# Reshaping a helical minibinder against a bacterial endonuclease

Our target was a bacterial endonuclease, or possibly one domain of it: MDPEQILKGRMAESLVSELLREAGNQVYSFGYESTLQNLTQVEKVFNRDCEIGEKIRDIPDLLVVNKNGEPFFIEVKFRWHQKWHKDDPKMLNRLSHFWRPIIIFVNCRRKPYFLITKPPYRDKSGELKGLPLESADYLNISKDILGKYIFLVEKYLTPTLNNH

Our starting design was this 81-residue minibinder: MNKEESLETVKEQLFDAFQALEKEAKKLANKTDDEEYEELLKLIREFEELIKKYKDTITVEQVIELEKKLKKIIQVYFKIQ

Here is the predicted structure of the unmutated complex.
């Protein structure tokens, strides 16, 4: 796996966390990656479609509490190629069964860089919903804050020249 | 759904995840040394006490406390694995 892709995925989660904090939300790190040092071991033990895999492996990245005290689980999904992956429908199905997080997609190649979706993740036609991040009024994201973080995506997350 | 109902839902999700992990943890009773297993059992009992303590209502801070305990249980469980 490309080290740039890995690093920028981790940066994307941090960038979303700071965006949400600047907007006035409380943000708590939650996911199993912050808990476990060996992701291969976790995948090996929980590598089955089973109850513990769904409930432990799929713990959302963030717990976010807005200014009104409302809690939301938020999963940050970095899309290195800015394309839907063949495994995304399986992931959304697992997440919809138990944790049901809000998902913030971070793109890095071209606008829009931030999309948000919440359960049900698909519309009536079966298409995956992705709305502008600013449409989430409950997160209180101003245009000024969004613009700042769009600039940071363009500066730090876009692939380097000659990267496929 | 209001704030209190949303926090209750998160508590229930954490408890359900805990119960799934507890079931797997009990399978380790004869497969690891007593000292590591006793640490795991202590953490499990601590989580159960918190869930009992927060039976009627829960705050955001108490949800975070439960999540931190669950994370620690996960960490110890995988250390034994």
């Amino acid at each position: 796996m490309d080290p740039e892709q890995i690093l920028k995925g981790r940066m994307a989660e941090s960038l979303v966390s700071e965006l949400l904090r600047e907007a006035g939300n409380q943000v708590y790190s939650f996911g199993y990656e912050s808990t476990l040092q060996n992701l291969t071991q976790v995948e090996k033990v929980f590598n089955r479609d089973c109850e513990i895999g769904e409930k432990i492996r799929d713990i959302p990245d963030l717990l976010v509490v807005n200014k009104n005290g409302e809690p939301f689980f938020i999963e940050v999904k970095f899309r290195w190629h800015q394309k839907w992956h063949k495994d995304d429908p399986k992931m959304l199905n697992r997440l919809s069964h138990f944790w049901r997080p809000i998902i913030i997609f971070v793109n890095c190649r071209r606008k829009p860089y931030f999309l948000i979706t919440k359960p049900p993740y698909r519309d009536k036609s079966g298409e995956l919903k992705g709305l502008p991040l600013e449409s989430a009024d409950y997160l209180n994201i101003s245009k000024d804050i969004l613009g700042k973080y769009i600039f940071l995506v363009e500066k730090y997350l876009t692939p380097t020249l000659n990267n496929h | 759904m209001n704030k209190e109902e949303s926090l209750e839902t998160v508590k229930e999700q954490l408890f359900d995840a805990f119960q799934a992990l507890e079931k797997e943890a009990k399978k380790l009773a004869n497969k690891t040394d007593d000292e590591e297993y006793e640490e795991l059992l202590k953490l499990i009992r601590e989580f159960e006490e918190l869930i009992k303590k927060y039976k009627d209502t829960i705050t955001v801070e108490q949800v975070i406390e439960l999540e931190k305990k669950l994370k620690k249980i996960i960490q110890v469980y995988f250390k034994i694995q």

Let's begin with the site. The binder's first helix lay along the target's Pro71, Phe73, Phe98 and Trp99, and reached on to Glu51 and Ile52. Its third helix crossed the target's Tyr28, Ser29 and Phe30 and ended near Val42 and Val45. So this was a largely hydrophobic surface, rich in aromatic rings, with some charges among them.

Every structure and outcome you will meet was computed, not measured. A script chose the mutations, making each new design from the best design so far, against which it was then judged.

## 1. Valine in place of Ile64

The model suggested that valine in place of Ile64 left affinity for the target higher than before. Both side chains, on the third helix, rested against the target's Tyr28, and valine is just one carbon shorter. Further along, the binder actually gave up contacts with the target's Thr35 and Leu36, so the contacts did not explain the gain. We carried Val64 forward.

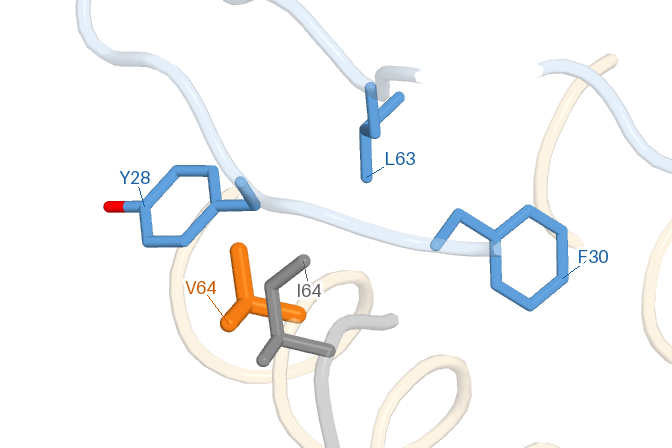
Valine in place of Ile64 near the target's Tyr28, Phe30 and Leu63, with the old side chain gray, the new one orange and target residues blue. Each close-up shows one of several predicted models, with close polar atoms joined by dashes; only those that persist from model to model count as bonds in the text.

## 2. Leucine in place of Ala20 and Phe78

If leucine replaced both Ala20 and Phe78, the prediction went, binding would weaken sharply. On the first helix, alanine had only grazed the target's Ile52 and Lys55, whereas leucine pressed against Glu51 and Lys55. On the third, Phe78 had touched the target's Val45, but the shorter leucine found no lasting partner. The binder's Gln13 also stopped packing against the target's Trp99. Either mutation could have been responsible, and we kept neither.

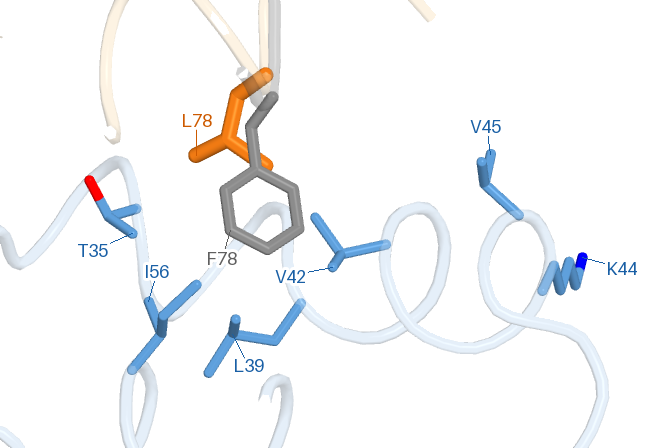
Leucine in place of Phe78, with the target's Val42, Val45 and Ile56 among the residues shown.

## 3. Lysine in place of Leu14, serine in place of Asp16

When lysine in place of Leu14 and serine in place of Asp16 were modeled, the complex was strongly destabilized, and no reliable binding arrangement emerged. On the first helix, Leu14 had brushed the target's Phe73 and Trp99, while Asp16 had leaned on Phe98. A charge beside those rings may have been costly, though we could not separate the two mutations. Both were dropped.

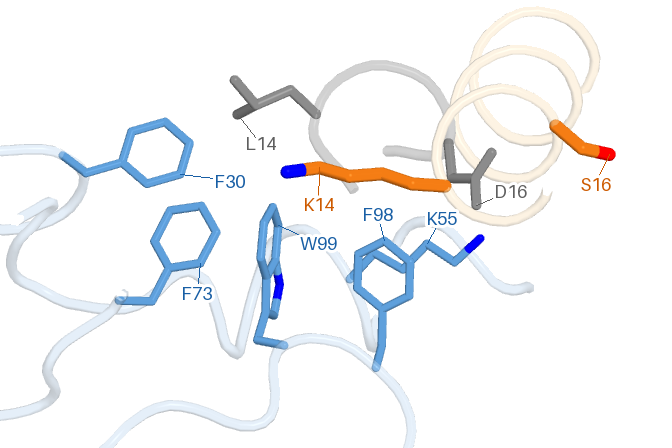
Lysine in place of Leu14 and serine in place of Asp16, laid onto the earlier pose near the target's Phe73, Phe98 and Trp99.

## 4. Tryptophan in place of Asp16, glutamate in place of Tyr77

Predicted affinity for the design with tryptophan in place of Asp16 and glutamate in place of Tyr77 went down. Tryptophan met the target's Phe98, just as aspartate had, and position 77, on the third helix, made no consistent contact either way. Near the target's Asp49, the binder's Lys27 gained a salt bridge, but its Glu24 brought a like charge close. These mixed changes pointed to no clear cause, and we set the pair aside.

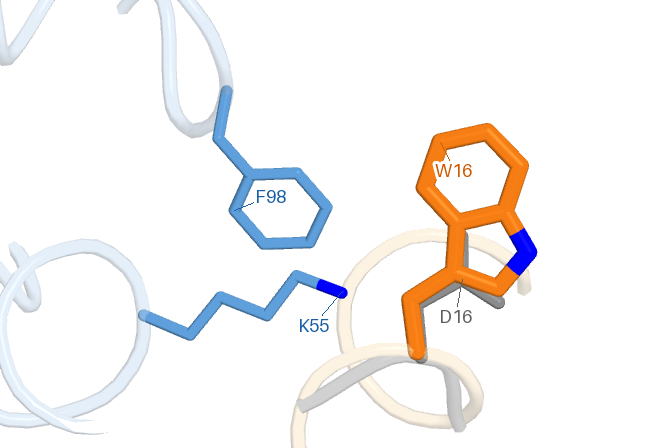
Tryptophan in place of Asp16 beside the target's Lys55 and Phe98.

## 5. Asparagine in place of Leu7

Asparagine in place of Leu7: a much worse predicted binder, which the model could not place with confidence. Leu7, early in the first helix, had rested on the target's Pro71. A proline ring offers a nonpolar face and nothing for an amide to hydrogen-bond with, so we probably lost a useful hydrophobic contact. Leucine stayed.

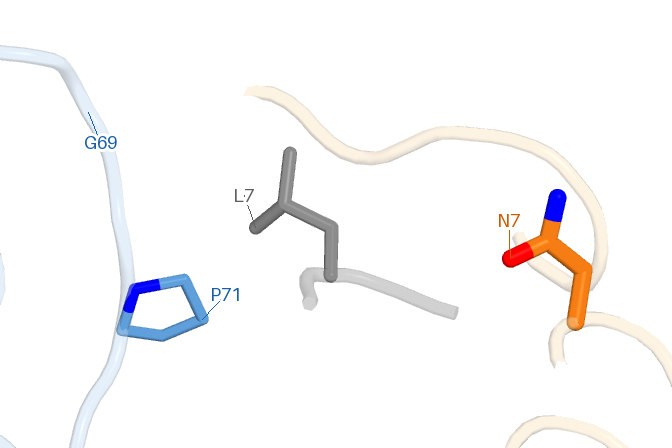
Asparagine in place of Leu7, laid onto the earlier pose near the target's Gly69 and Pro71.

## 6. Phenylalanine in place of Leu7, arginine in place of Tyr77

The model suggested that phenylalanine in place of Leu7, with arginine in place of Tyr77, left affinity far lower than before. It found no dependable pose. Phenylalanine kept the side chain facing the target's Pro71 hydrophobic but made it bulkier, and arginine added charge where tyrosine had had no regular target partner. We could not apportion the blame, and discarded both.

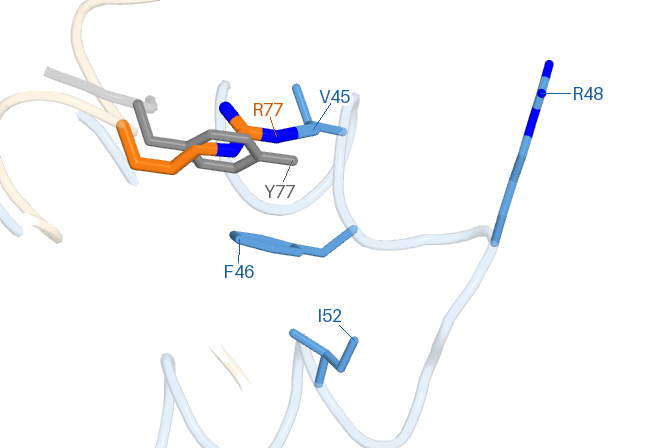
Arginine in place of Tyr77 near the target's Val45, Phe46, Arg48 and Ile52.

## 7. Tyrosine in place of Asp16, histidine in place of Ala20

If tyrosine took the place of Asp16 and histidine that of Ala20, binding was expected to weaken greatly. The complex had no trustworthy geometry. These positions sit one helical turn apart, the first facing the target's Phe98 and the second Ile52 and Lys55. Two new rings may have crowded that stretch, and neither was retained.

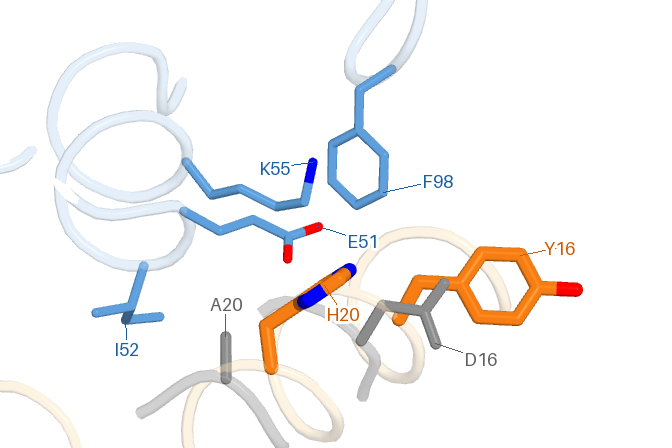
Histidine in place of Ala20 and tyrosine in place of Asp16, near the target's Glu51, Ile52, Lys55 and Phe98.

## 8. Isoleucine in place of Leu21

When isoleucine in place of Leu21 was modeled, the complex was essentially unaffected. Leucine, on the first helix, had just reached the target's Ile52, and isoleucine lightly touched Ile52 and Ile56. Swapping isomers at so loose a contact presumably changed little, and we stayed with leucine.

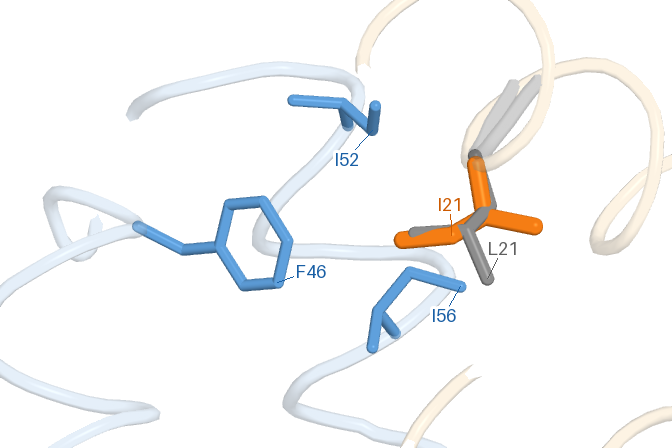
Isoleucine in place of Leu21 near the target's Phe46, Ile52 and Ile56.

## 9. Tyrosine in place of Leu14, tryptophan in place of Tyr77

Predicted affinity for the design with tyrosine in place of Leu14 and tryptophan in place of Tyr77 went down steeply, leaving no credible pose. Leu14 had only skimmed the target's Phe73 and Trp99, but a light contact need not mean room for a ring. The larger side chain at 77 could equally have interfered. We took neither forward.

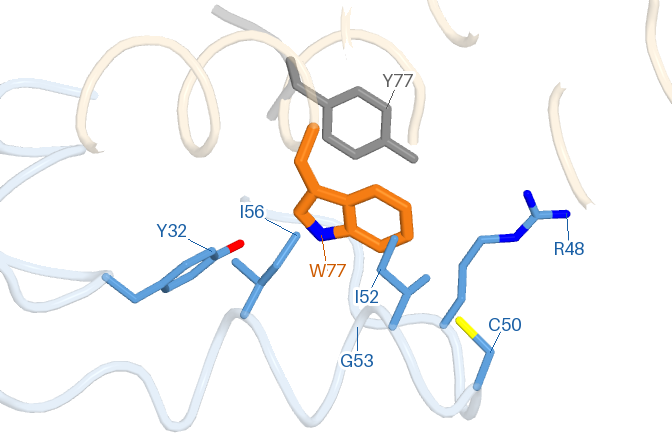
Tryptophan in place of Tyr77, with the target's Tyr32, Arg48, Ile52 and Ile56 among the residues shown.

## 10. Leucine in place of Ala20

Leucine in place of Ala20, this time alone: a much worse predicted binder. As in design 2, it lay against the target's Glu51 and Lys55, and the binder's Gln13 lost its packing on the target's Trp99. Contacts gained with the target's Gly69 and Thr35 did not compensate. Perhaps, in this arrangement, the extra bulk nudged the first helix out of its seat. The best design so far kept alanine.

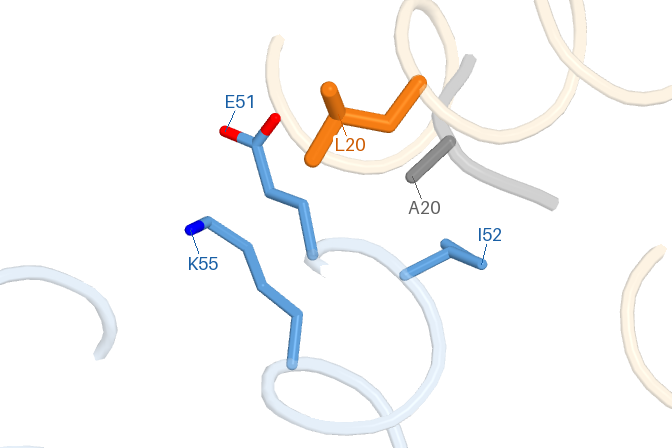
Leucine in place of Ala20 beside the target's Glu51, Ile52 and Lys55.

## 11. Leucine in place of Gln13, isoleucine in place of Leu21

The model suggested that leucine in place of Gln13, with isoleucine in place of Leu21, left affinity far lower than before. Gln13 had packed among the target's Phe73, Phe98 and Trp99 while hydrogen-bonding to the backbone of the last two. Leucine still touched Phe98 and Trp99, but could make no such bonds. Since Ile21 alone had been neutral, losing the glutamine amide was the likely cause. We rejected the pair.

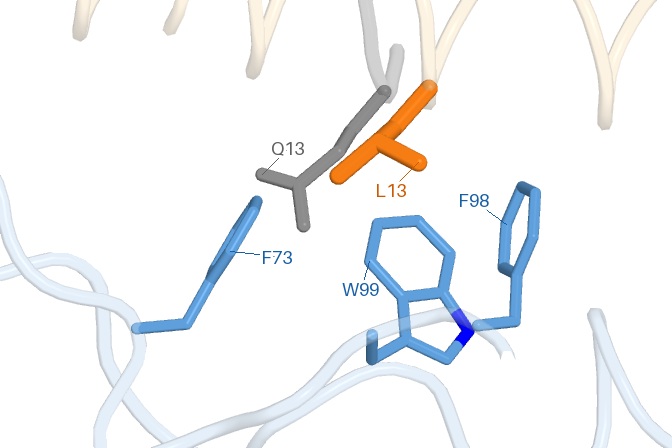
Leucine in place of Gln13 near the target's Phe73, Phe98 and Trp99.

## 12. Leucine in place of Ala20, alanine in place of Glu67

If leucine replaced Ala20 and alanine replaced Glu67, the model predicted, binding would improve. Glu67, on the third helix, had lain against the target's Phe30 and Leu63, and alanine kept only Phe30. The binder shifted, and Leu20 now engaged the target's hydrophobic Ile52 as well as Glu51 and Lys55, although the binder's Gln13 lost its bond to the target's Phe98.

Now compare design 10, which differed only at position 67. Removing a long, charged side chain from a nonpolar patch may have let the binder settle where Leu20 fitted. We never saw Ala67 without Leu20, and both went into the new best design so far.

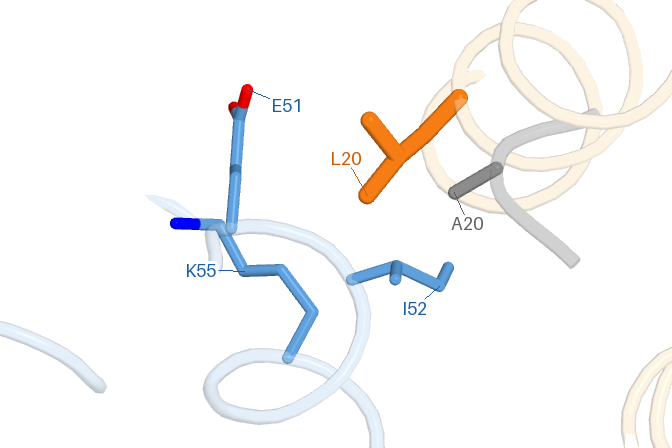
Leucine in place of Ala20, in the design also carrying Ala67, beside the target's Glu51, Ile52 and Lys55.

## 13. Methionine in place of Ser6 and Lys68

When methionine was modeled in place of both Ser6 and Lys68, the complex was stabilized. Ser6 had touched the target's Glu70 and hydrogen-bonded to the Pro71 backbone; methionine gave up that bond and stretched across Glu70, Pro71 and Phe72. On the third helix, Lys68 had hardly reached the target's Tyr28, while methionine packed against both Tyr28 and Phe30.

The binder shifted again, and its Gln13 recovered the bond to the target's Phe98. Flexible, nonpolar side chains plausibly suited both ring-lined patches, but neither could be credited alone. We kept both.

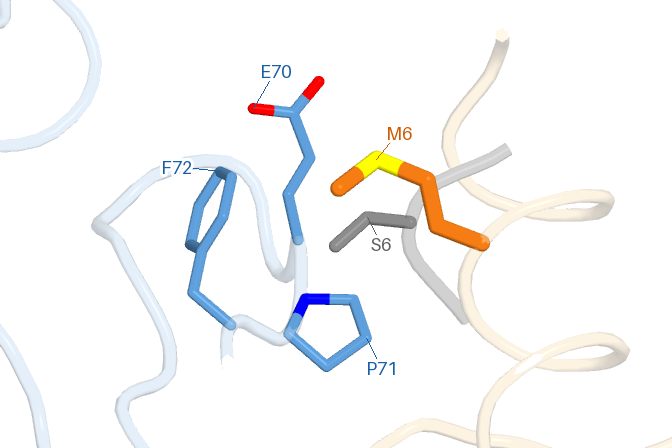
Methionine in place of Ser6 beside the target's Glu70, Pro71 and Phe72.

## 14. Phenylalanine in place of Leu7, asparagine in place of Phe78

Predicted affinity for the design with phenylalanine in place of Leu7 and asparagine in place of Phe78 went down. Phe7 kept the contact with the target's Pro71 and added Gly69. Phe78 had by now nestled among the target's Val42, Val45, Phe46 and Ile56; asparagine retained only Val45 and hydrogen-bonded to Tyr32. That looked like a poor trade for hydrophobic packing, though Phe7 may also have contributed. Neither was adopted.

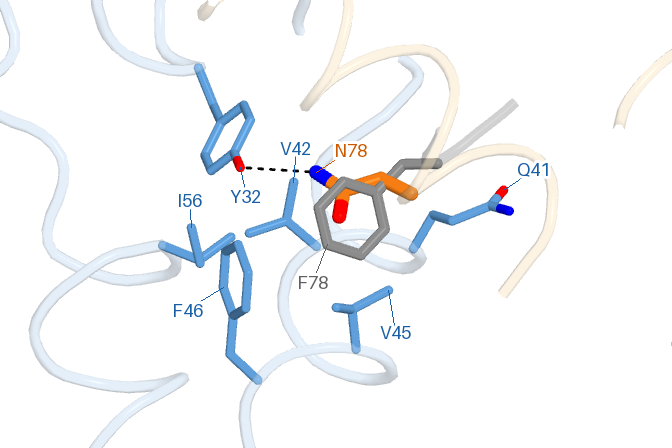
Asparagine in place of Phe78 near the target's Tyr32, Val42, Val45, Phe46 and Ile56.

## 15. Glutamate in place of Lys3, tyrosine in place of Lys71

Glutamate in place of Lys3 and tyrosine in place of Lys71: a much worse predicted binder, with no convincing pose. Lys3 had lain against the target's Gly69 and Glu70, where another acid could be repelled. The binder's Lys71 had hydrogen-bonded to both the side chain and backbone of the target's Ser29 and packed on Phe30, a combination that a rigid tyrosine might struggle to match. Either loss could have mattered, and both lysines stayed.

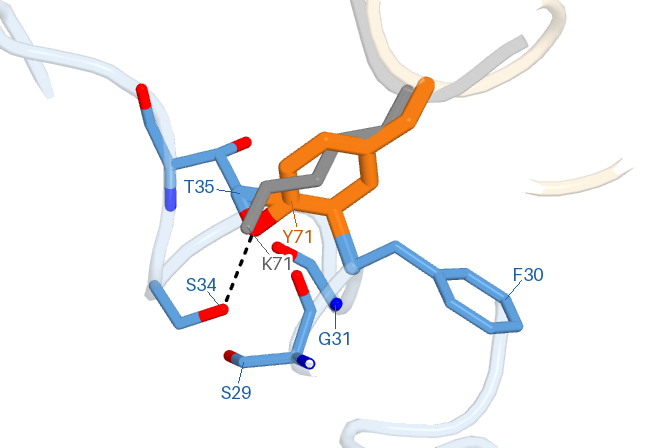
Tyrosine in place of Lys71, with the target's Ser29, Phe30 and Thr35 among the residues shown.

## 16. Lysine in place of Ala67

The model suggested that lysine in place of Ala67 left affinity far lower than before. Like alanine, lysine touched the target's Phe30, and it even added a hydrogen bond to that residue's backbone, but the binder sat in a different pose. With Leu20 present, glutamate and lysine had now both fared worse than alanine, which suggested that length or charge of either sign was unwelcome here. We kept alanine.

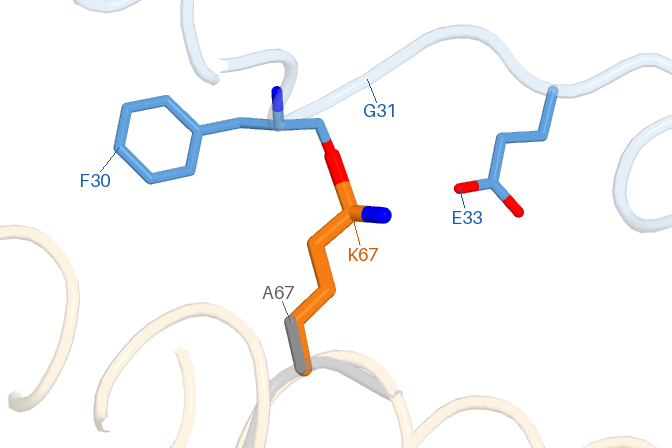
Lysine in place of Ala67, with the old binder laid onto the new pose, near the target's Phe30, Gly31 and Glu33.

## What this target wants from a binder

The best design overall was design 13, carrying Met6, Leu20, Val64, Ala67 and Met68. Its interface was modeled with confidence, and its predicted binding was far better than at the start.

Here is its sequence: MNKEEMLETVKEQLFDAFQLLEKEAKKLANKTDDEEYEELLKLIREFEELIKKYKDTITVEQVVELAMKLKKIIQVYFKIQ

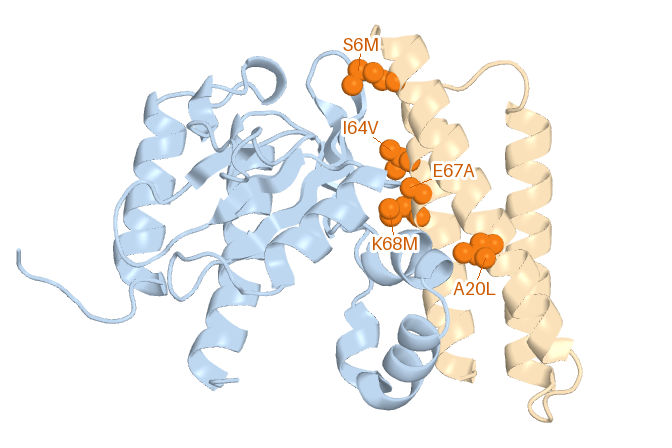
The whole final complex, with the target pale blue, the binder pale orange and the side chains that differ from the start as orange spheres.

So what did the predictions favor? On the binder's first helix, they favored leucine at 7 against the target's Pro71, and glutamine at 13, able both to pack and to hydrogen-bond at the target's Phe98 and Trp99. On the third helix, they favored valine at 64 against the target's Tyr28, and a small, uncharged residue at 67 against Phe30. Leucine at 20 paid off only alongside that alanine, and the methionines at 6 and 68 were tested only as a pair.

With less certainty, since these changed only in combination, they favored keeping the binder's Leu14 among the target's aromatic rings, Asp16 by Phe98 and Lys55, Lys3 by Glu70, Lys71 on Ser29, and Phe78 in the hydrophobic patch around Val45.

The predictions argued against putting polar or charged groups on those nonpolar patches, giving up the backbone hydrogen bonds, or adding bulk at one position without considering how the other helix sat.